Engineer: The target is the arginine repressor, and the starting design is a 71-residue minibinder. How does it sit?

Target sequence: MSQDAALDGHILNIVQTEKIAEQIDLQNSLKVRGYTIPQATLSRRLKKLKIAKIGGTYQVVDYNVPNLPLVLNLQVSDYGLIVLHTHPGNANSLAFFIDRKFVSFSFQPIQNSGILGTIAGDDTVLLIVKSKEQLKHVIQLLYDEFPYLKK

Starting design: SLSPEERRAYRERQRAKQEASAELVAEGYRNFGGKYTEEDFEAIARAIAPPDEEEEFLRRLREIAEEIRRQ

Here is the predicted structure of the unmutated complex.
Amino acid sequence: MSQDAALDGHILNIVQTEKIAEQIDLQNSLKVRGYTIPQATLSRRLKKLKIAKIGGTYQVVDYNVPNLPLVLNLQVSDYGLIVLHTHPGNANSLAFFIDRKFVSFSFQPIQNSGILGTIAGDDTVLLIVKSKEQLKHVIQLLYDEFPYLKK
Amino acid sequence: SLSPEERRAYRERQRAKQEASAELVAEGYRNFGGKYTEEDFEAIARAIAPPDEEEEFLRRLREIAEEIRRQ
């Protein structure tokens, strides 16, 4: 994922999972995630992402932005079931992305993901991990791919 | 509003999706030593099955889990 896409993913994740009333609050949340950016830069990213302040909080106002498989959060059960949440209707596209990148369908070169497969609902993708020994590796792969999920 | 043929096709697609999901869950369950919790199975059912089919799919998952534990 490009550097701009990673930053945009963090911004989208924050405004959709936290109540953000002021740009300084958004800057602070980004700083916690390792991004120190000027307010002018943040303002330009918000405009690009079609994020505006509505009813006191920043919200996405146009969901026709290009197809980015945004992951809202990642949860891991005690026994290795991985749960990824999406906006409603986006689970299939996220699962397709993960399948193509991490799940071998044939002769994939050097495939060590540890992801056995995906299960997609409407707003939820479940990842089945091949083994307990690979669970930490899979979690790291997901954080590498979706760095905005790291706190 | 769906024709009888359209309803049949929808049901077949749902059944196929649920069975493919159940097979994948079974493999994961085996690989983790048969230790998914009841909460894990409930999450799976909610993710895949329509609300009015959640209980039926959950019973299917429990049957699969029991079969695996007996092996």

Analyst: All structures and outcomes here are computed, with no experiment behind them. The binder lays two helices against the target's strands. On helix 1, L24 rests on target L116, G117, T118, I119 and I128, while F32 reaches the loops around target Y79 and S131. Binder K17 and N31 hydrogen-bond to the backbone of target A120 and K130, respectively. On helix 2, I44, A47 and I48 cover target L81, T124, L126 and I119, and D40 hydrogen-bonds to target S77. This design is our initial baseline, which gives way whenever a variant beats it.

Engineer: In which direction does L24I push predicted binding?

Analyst: Downward. The binder's isoleucine still meets target L116 and I128 but lets go of G117, T118 and I119. Isoleucine is as hydrophobic as leucine but branches closer to the backbone, so shape probably matters here. L24 stays.

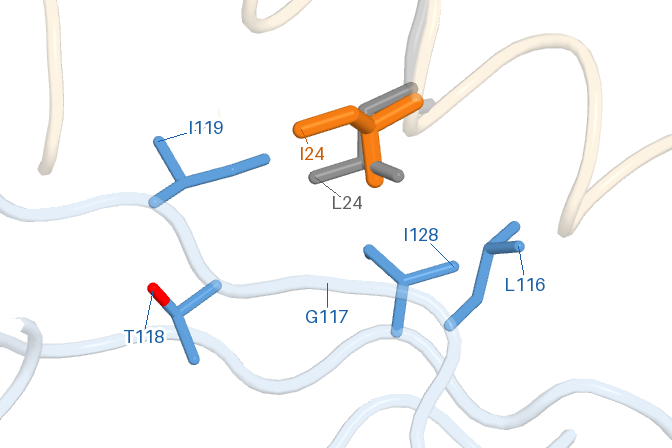
Binder edit L24I beside target L116, G117, T118, I119 and I128, with the old side chain gray, the new one orange and the target's residues blue. Only one of the repeated predictions is pictured each time, with dashes for its possible hydrogen bonds; only those that persist from model to model count as bonds in the text.

Engineer: What happens if we go with E27K?

Analyst: Predicted binding gets much weaker, and the binder has no reliable placement. The glutamate, on helix 1, lay against target L116. Lysine reverses the charge, but that contact alone doesn't explain so large a drop. We keep E27.

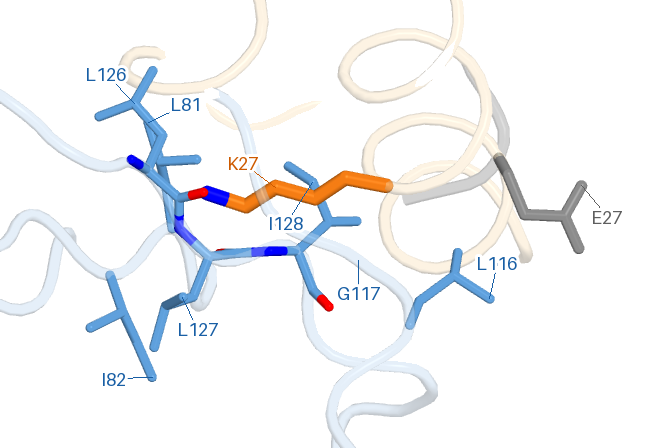
E27K overlaid on the baseline's pose, near target L116, G117 and I128.

Engineer: Claim: a variant with L24F and E27A binds about as well as the baseline. True or false?

Analyst: False; it is predicted to bind far worse, with no dependable pose. Phenylalanine may be too bulky for the leucine's spot around target G117, and alanine shortens the side chain that leaned on target L116. Either could be responsible, and neither is kept.

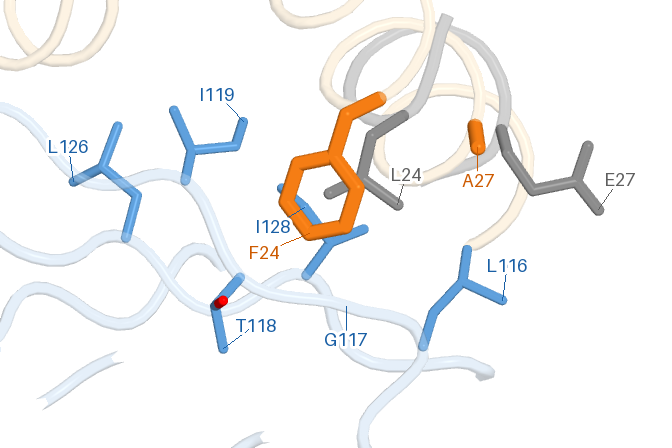
L24F and E27A overlaid on the baseline's pose, near target L116, T118, I119 and I128.

Engineer: Which way do V25Y and F32M together move things?

Analyst: Sharply downward in the prediction, which leaves the docking uncertain. Both sit on helix 1, where V25 only grazed target I119 and F32 lay against target Y79, G80, V129, S131 and K132. One edit adds a ring and the other removes one, and this variant can't separate their effects. The baseline stands.

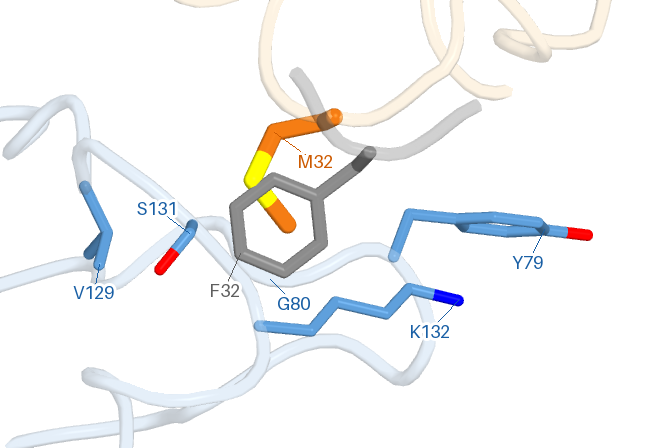
F32M with target Y79, G80, V129, S131 and K132.

Engineer: What happens with F32M alone?

Analyst: Predicted binding improves, and this becomes the baseline. Methionine keeps only target S131 and K132, so broader contact doesn't explain the gain; perhaps a flexible chain fits this edge more easily than a ring. The result also points to V25Y as the trouble in the previous pair.

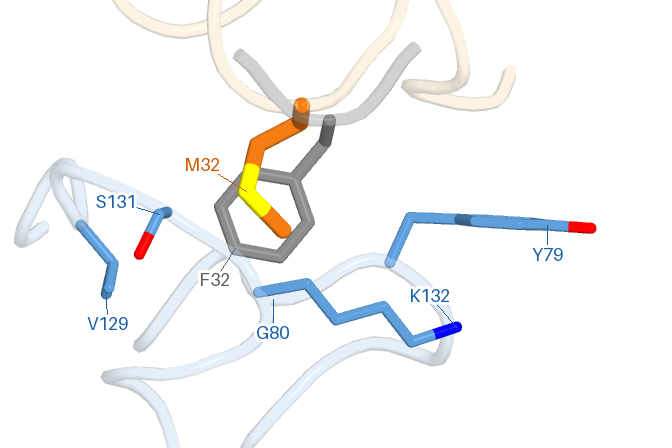
F32M beside target Y79, G80, V129, S131 and K132.

Engineer: True or false: adding E27G and N31L leaves binding about the same?

Analyst: False; the variant is modelled as weaker. Binder L31 settles against target L116 and K130, which the baseline's asparagine only brushed, and M32 picks up target Y79. But G27 nearly loses L116, and glycine tends to loosen a helix, which may outweigh those additions. Both edits are dropped.

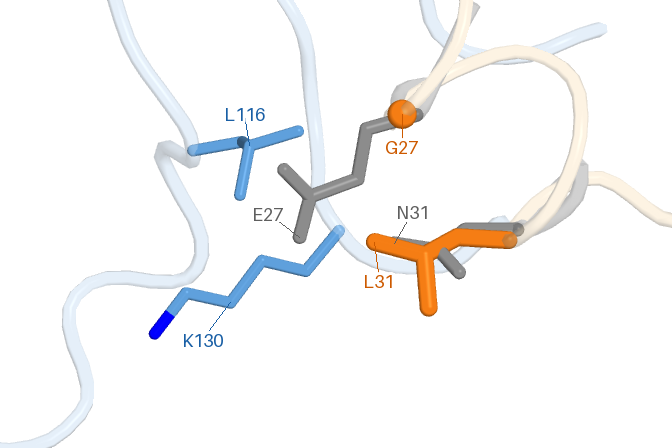
N31L and E27G with target L116 and K130.

Engineer: Where do Y36K and A43R take binding?

Analyst: Far downward, by prediction, and no convincing pose remains. Y36, in the binder's loop, lightly touched target Y79 and I128, while A43 on helix 2 skimmed target L126. Long, positively charged side chains may suit these hydrophobic surroundings poorly, though the blame can't be divided. Neither carries forward.

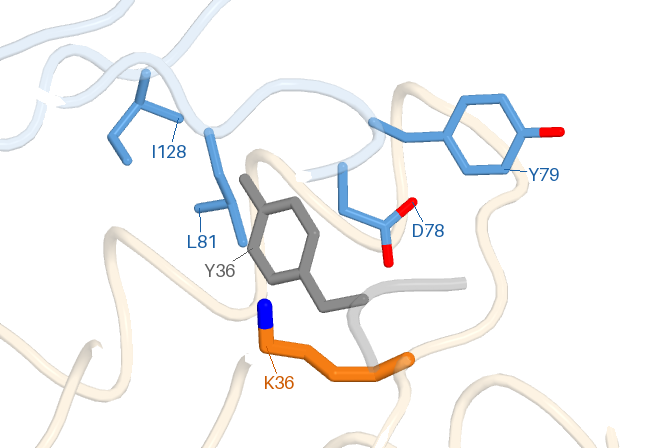
Y36K near target D78, Y79, L81 and I128.

Engineer: What happens if we choose A43P?

Analyst: Binding is expected to weaken. Proline makes no lasting target contact. Binder N31 gains a hydrogen bond to the backbone of target V129, and Y36 meets target Y79, but K17 and D40 lose their hydrogen bonds and M32 leaves target S131. Proline probably distorts helix 2 and shifts the interface. It isn't kept.

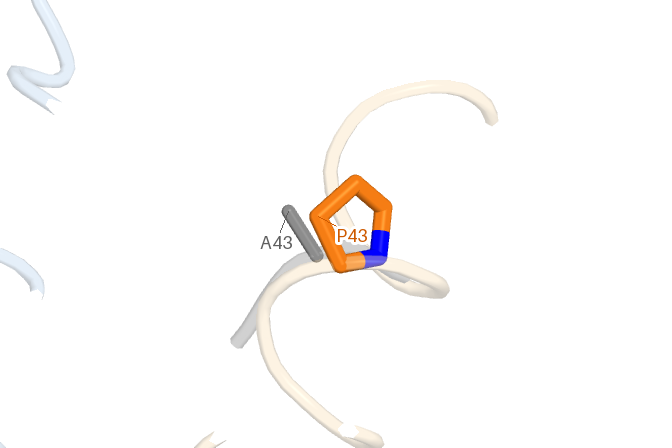
A43P, with no target residue close enough to be drawn.

Engineer: Claim: the T37M variant and the baseline bind about equally. Does that hold?

Analyst: No; the variant is predicted to bind worse. Threonine and methionine both rest on target Y79 from the binder's loop, so the contacts offer no explanation. Threonine often caps the start of a helix, and might do so for helix 2. T37 stays.

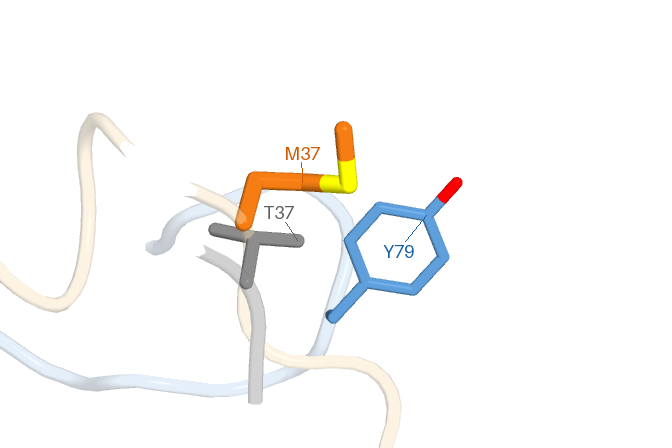
T37M beside target Y79.

Engineer: In which direction does A47V push it?

Analyst: Strongly upward in the prediction, making this the new baseline. Like alanine, valine sits on target T124 and L126, and its extra methyl groups plausibly fill the space under helix 2 better. The gain comes even though the alanine's backbone hydrogen bond with target G121 disappears, along with binder K17's bond to target A120.

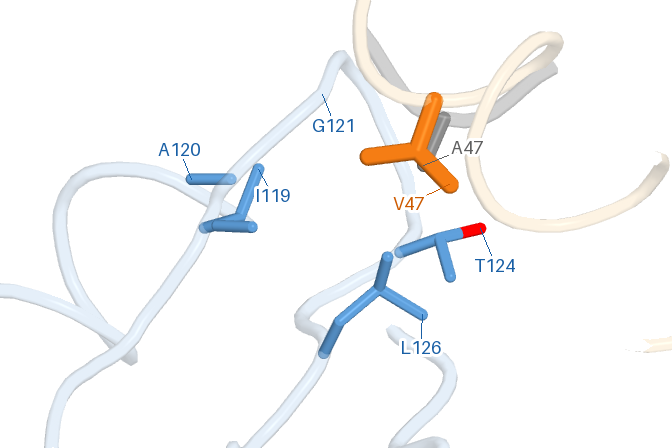
A47V with target I119, A120, G121, T124 and L126.

Engineer: What comes of L24A with Y36I?

Analyst: Predicted binding falls steeply, and the binder finds no settled position. Alanine is probably too short to span target L116 through I119 as leucine did. Isoleucine also removes the loop ring that brushed target Y79, L81 and I128, so the loss may be shared. The baseline is unchanged.

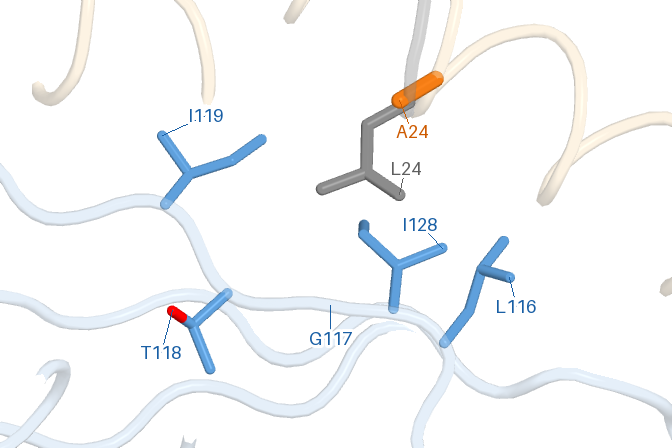
L24A overlaid on the baseline's pose, near target L116, G117, T118, I119 and I128.

Engineer: True or false: a variant carrying M32Y and K35F matches the baseline?

Analyst: False; it is computed to bind far worse, without a trustworthy pose. Binder M32 lay against target S131 and K132, and the loop residue K35 against target Y79. Replacing both flexible chains with rigid rings may crowd this corner. We keep neither.

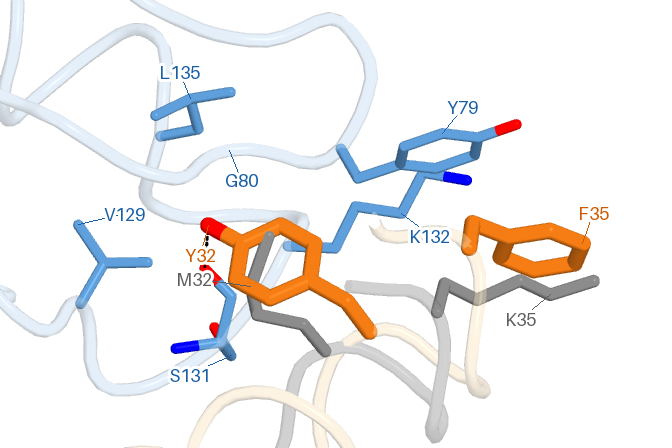
M32Y and K35F near target Y79, G80, S131 and K132.

Engineer: Which way does binding go with S21D and A43L?

Analyst: Upward, as modelled, and both edits join the baseline. On helix 1, aspartate rests on target I119 just as serine did. On helix 2, leucine reaches target V83 and L126, where the baseline's alanine had no steady contact. That hydrophobic packing is an appealing explanation, but neither edit is tested alone.

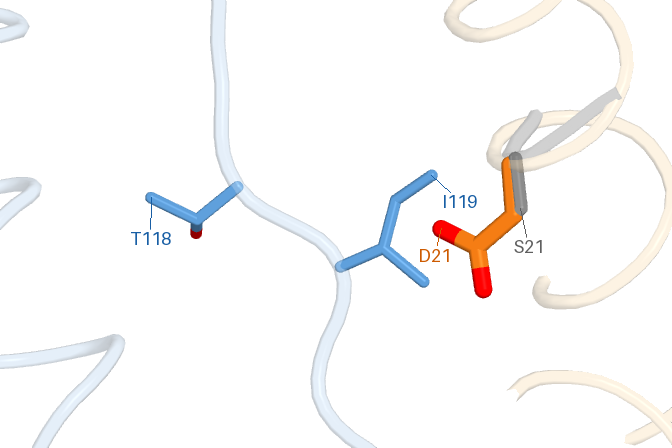
S21D beside target T118 and I119.

Engineer: What happens if we go with V25A?

Analyst: Nothing really; predicted binding is roughly unchanged. The binder's valine grazed target I119, and alanine grazes I119 and I128. This position seems to contribute little, accepting a smaller residue although tyrosine apparently doesn't fit. The baseline keeps V25.

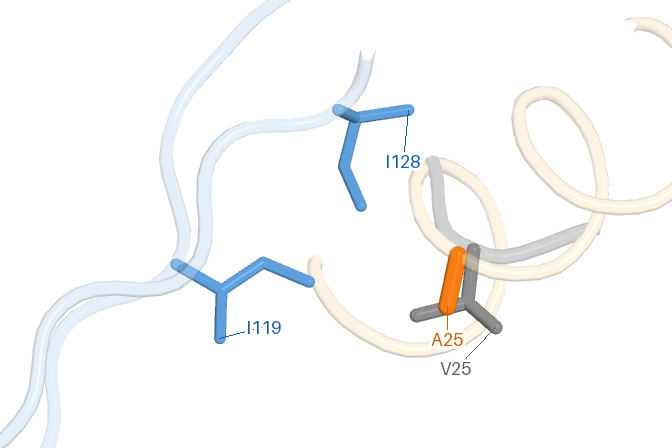
V25A beside target I119 and I128.

Engineer: Claim: with N31E and L43D, binding is about equal to the baseline's. True or false?

Analyst: False; the prediction is far worse. Binder N31 packed against target K130 and hydrogen-bonded to its backbone, whereas glutamate hardly reaches it, despite the opposite charges. D43 gives up target V83 and L126, a greasy surface that ill suits a carboxylate. Binder M32 gains target V129, but either loss could outweigh that. Both edits are discarded.

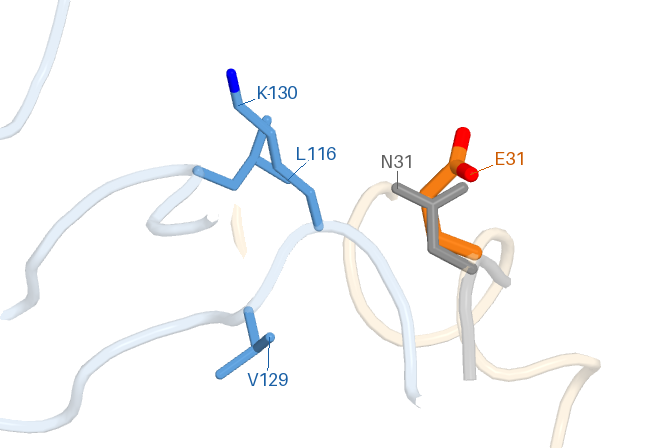
N31E with target L116, V129 and K130.

Engineer: Where do L24T and Y36N push binding?

Analyst: A long way down in the prediction, with the placement left in doubt. Smaller polar residues replace both the leucine that covered target L116 through I119 and the tyrosine near target Y79, L81 and I128. Lost hydrophobic cover is a likely cause, at either position or both. The baseline holds.

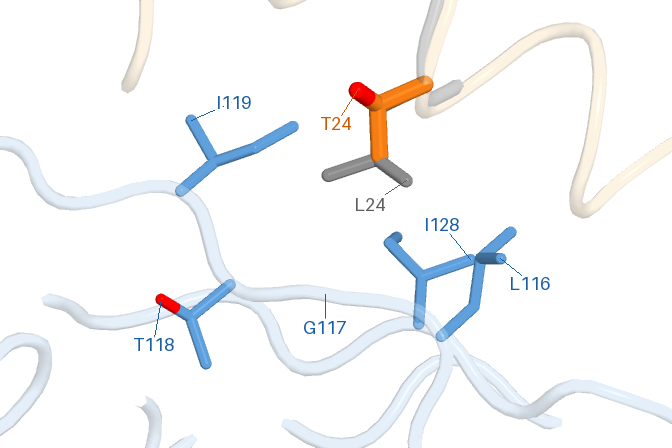
L24T with target L116, G117, T118, I119 and I128.

Engineer: What happens with M32Y and I44V?

Analyst: Predicted binding gets weaker. The binder's tyrosine adds target Y79 and G80 to the methionine's contacts, while the shorter valine on helix 2 keeps target L126 but loses L81. That gap may hurt, or the ring may fit less well, as phenylalanine seemed to. Neither edit is adopted.

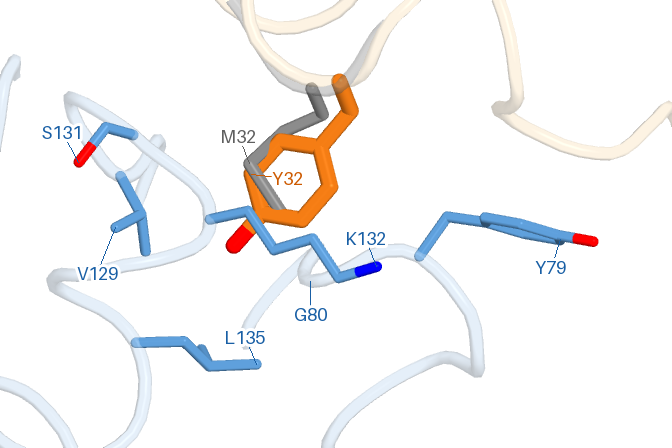
M32Y near target Y79, G80, V129, S131 and K132.

Engineer: Which design comes out best overall?

Analyst: The one carrying S21D, F32M, A43L and A47V. It is predicted to bind far better than the start, with a confidently modelled interface in which binder K17 again hydrogen-bonds to target A120.

Final design: SLSPEERRAYRERQRAKQEADAELVAEGYRNMGGKYTEEDFELIARVIAPPDEEEEFLRRLREIAEEIRRQ

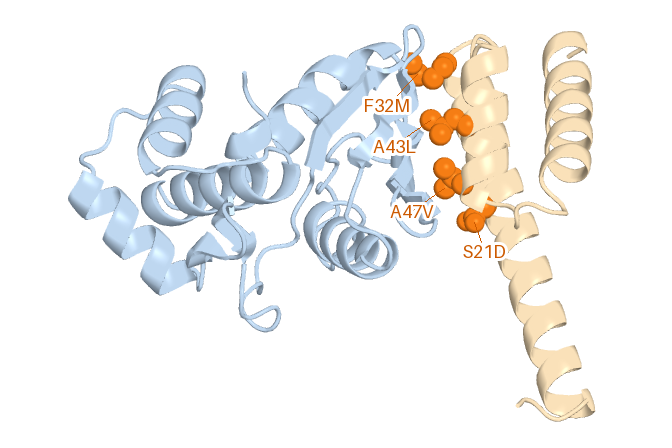
The whole final complex, with the target pale blue, the binder pale orange and the side chains changed by S21D, F32M, A43L and A47V as orange spheres.

Engineer: So what does this target want from a binder?

Analyst: The predictions favor well-fitted aliphatic side chains over its strands. That means leucine at binder position 24, across target L116 through I119 and I128, where even isoleucine falls short. On helix 2 they favor valine at 47 against target T124 and L126, the clearest single gain, alongside L43 and I44 covering target V83, L81 and L126, and I48 on target I119. At the edge near target S131 and K132, methionine at 32 is preferred to phenylalanine.

Around that core, the best design keeps the hydrogen bonds from binder K17, N31 and D40, as well as E27, K35, Y36 and T37. The case for Y36 is indirect, since it only ever changes alongside another edit.

The predictions argue against lysine at 27, methionine at 37, proline at 43 and a large ring at 25. Less certainly, because the evidence comes from paired edits, they also argue against charge at 43 and small or polar residues at 24. Touching more of the target is no guarantee of better predicted binding; fit appears to matter more.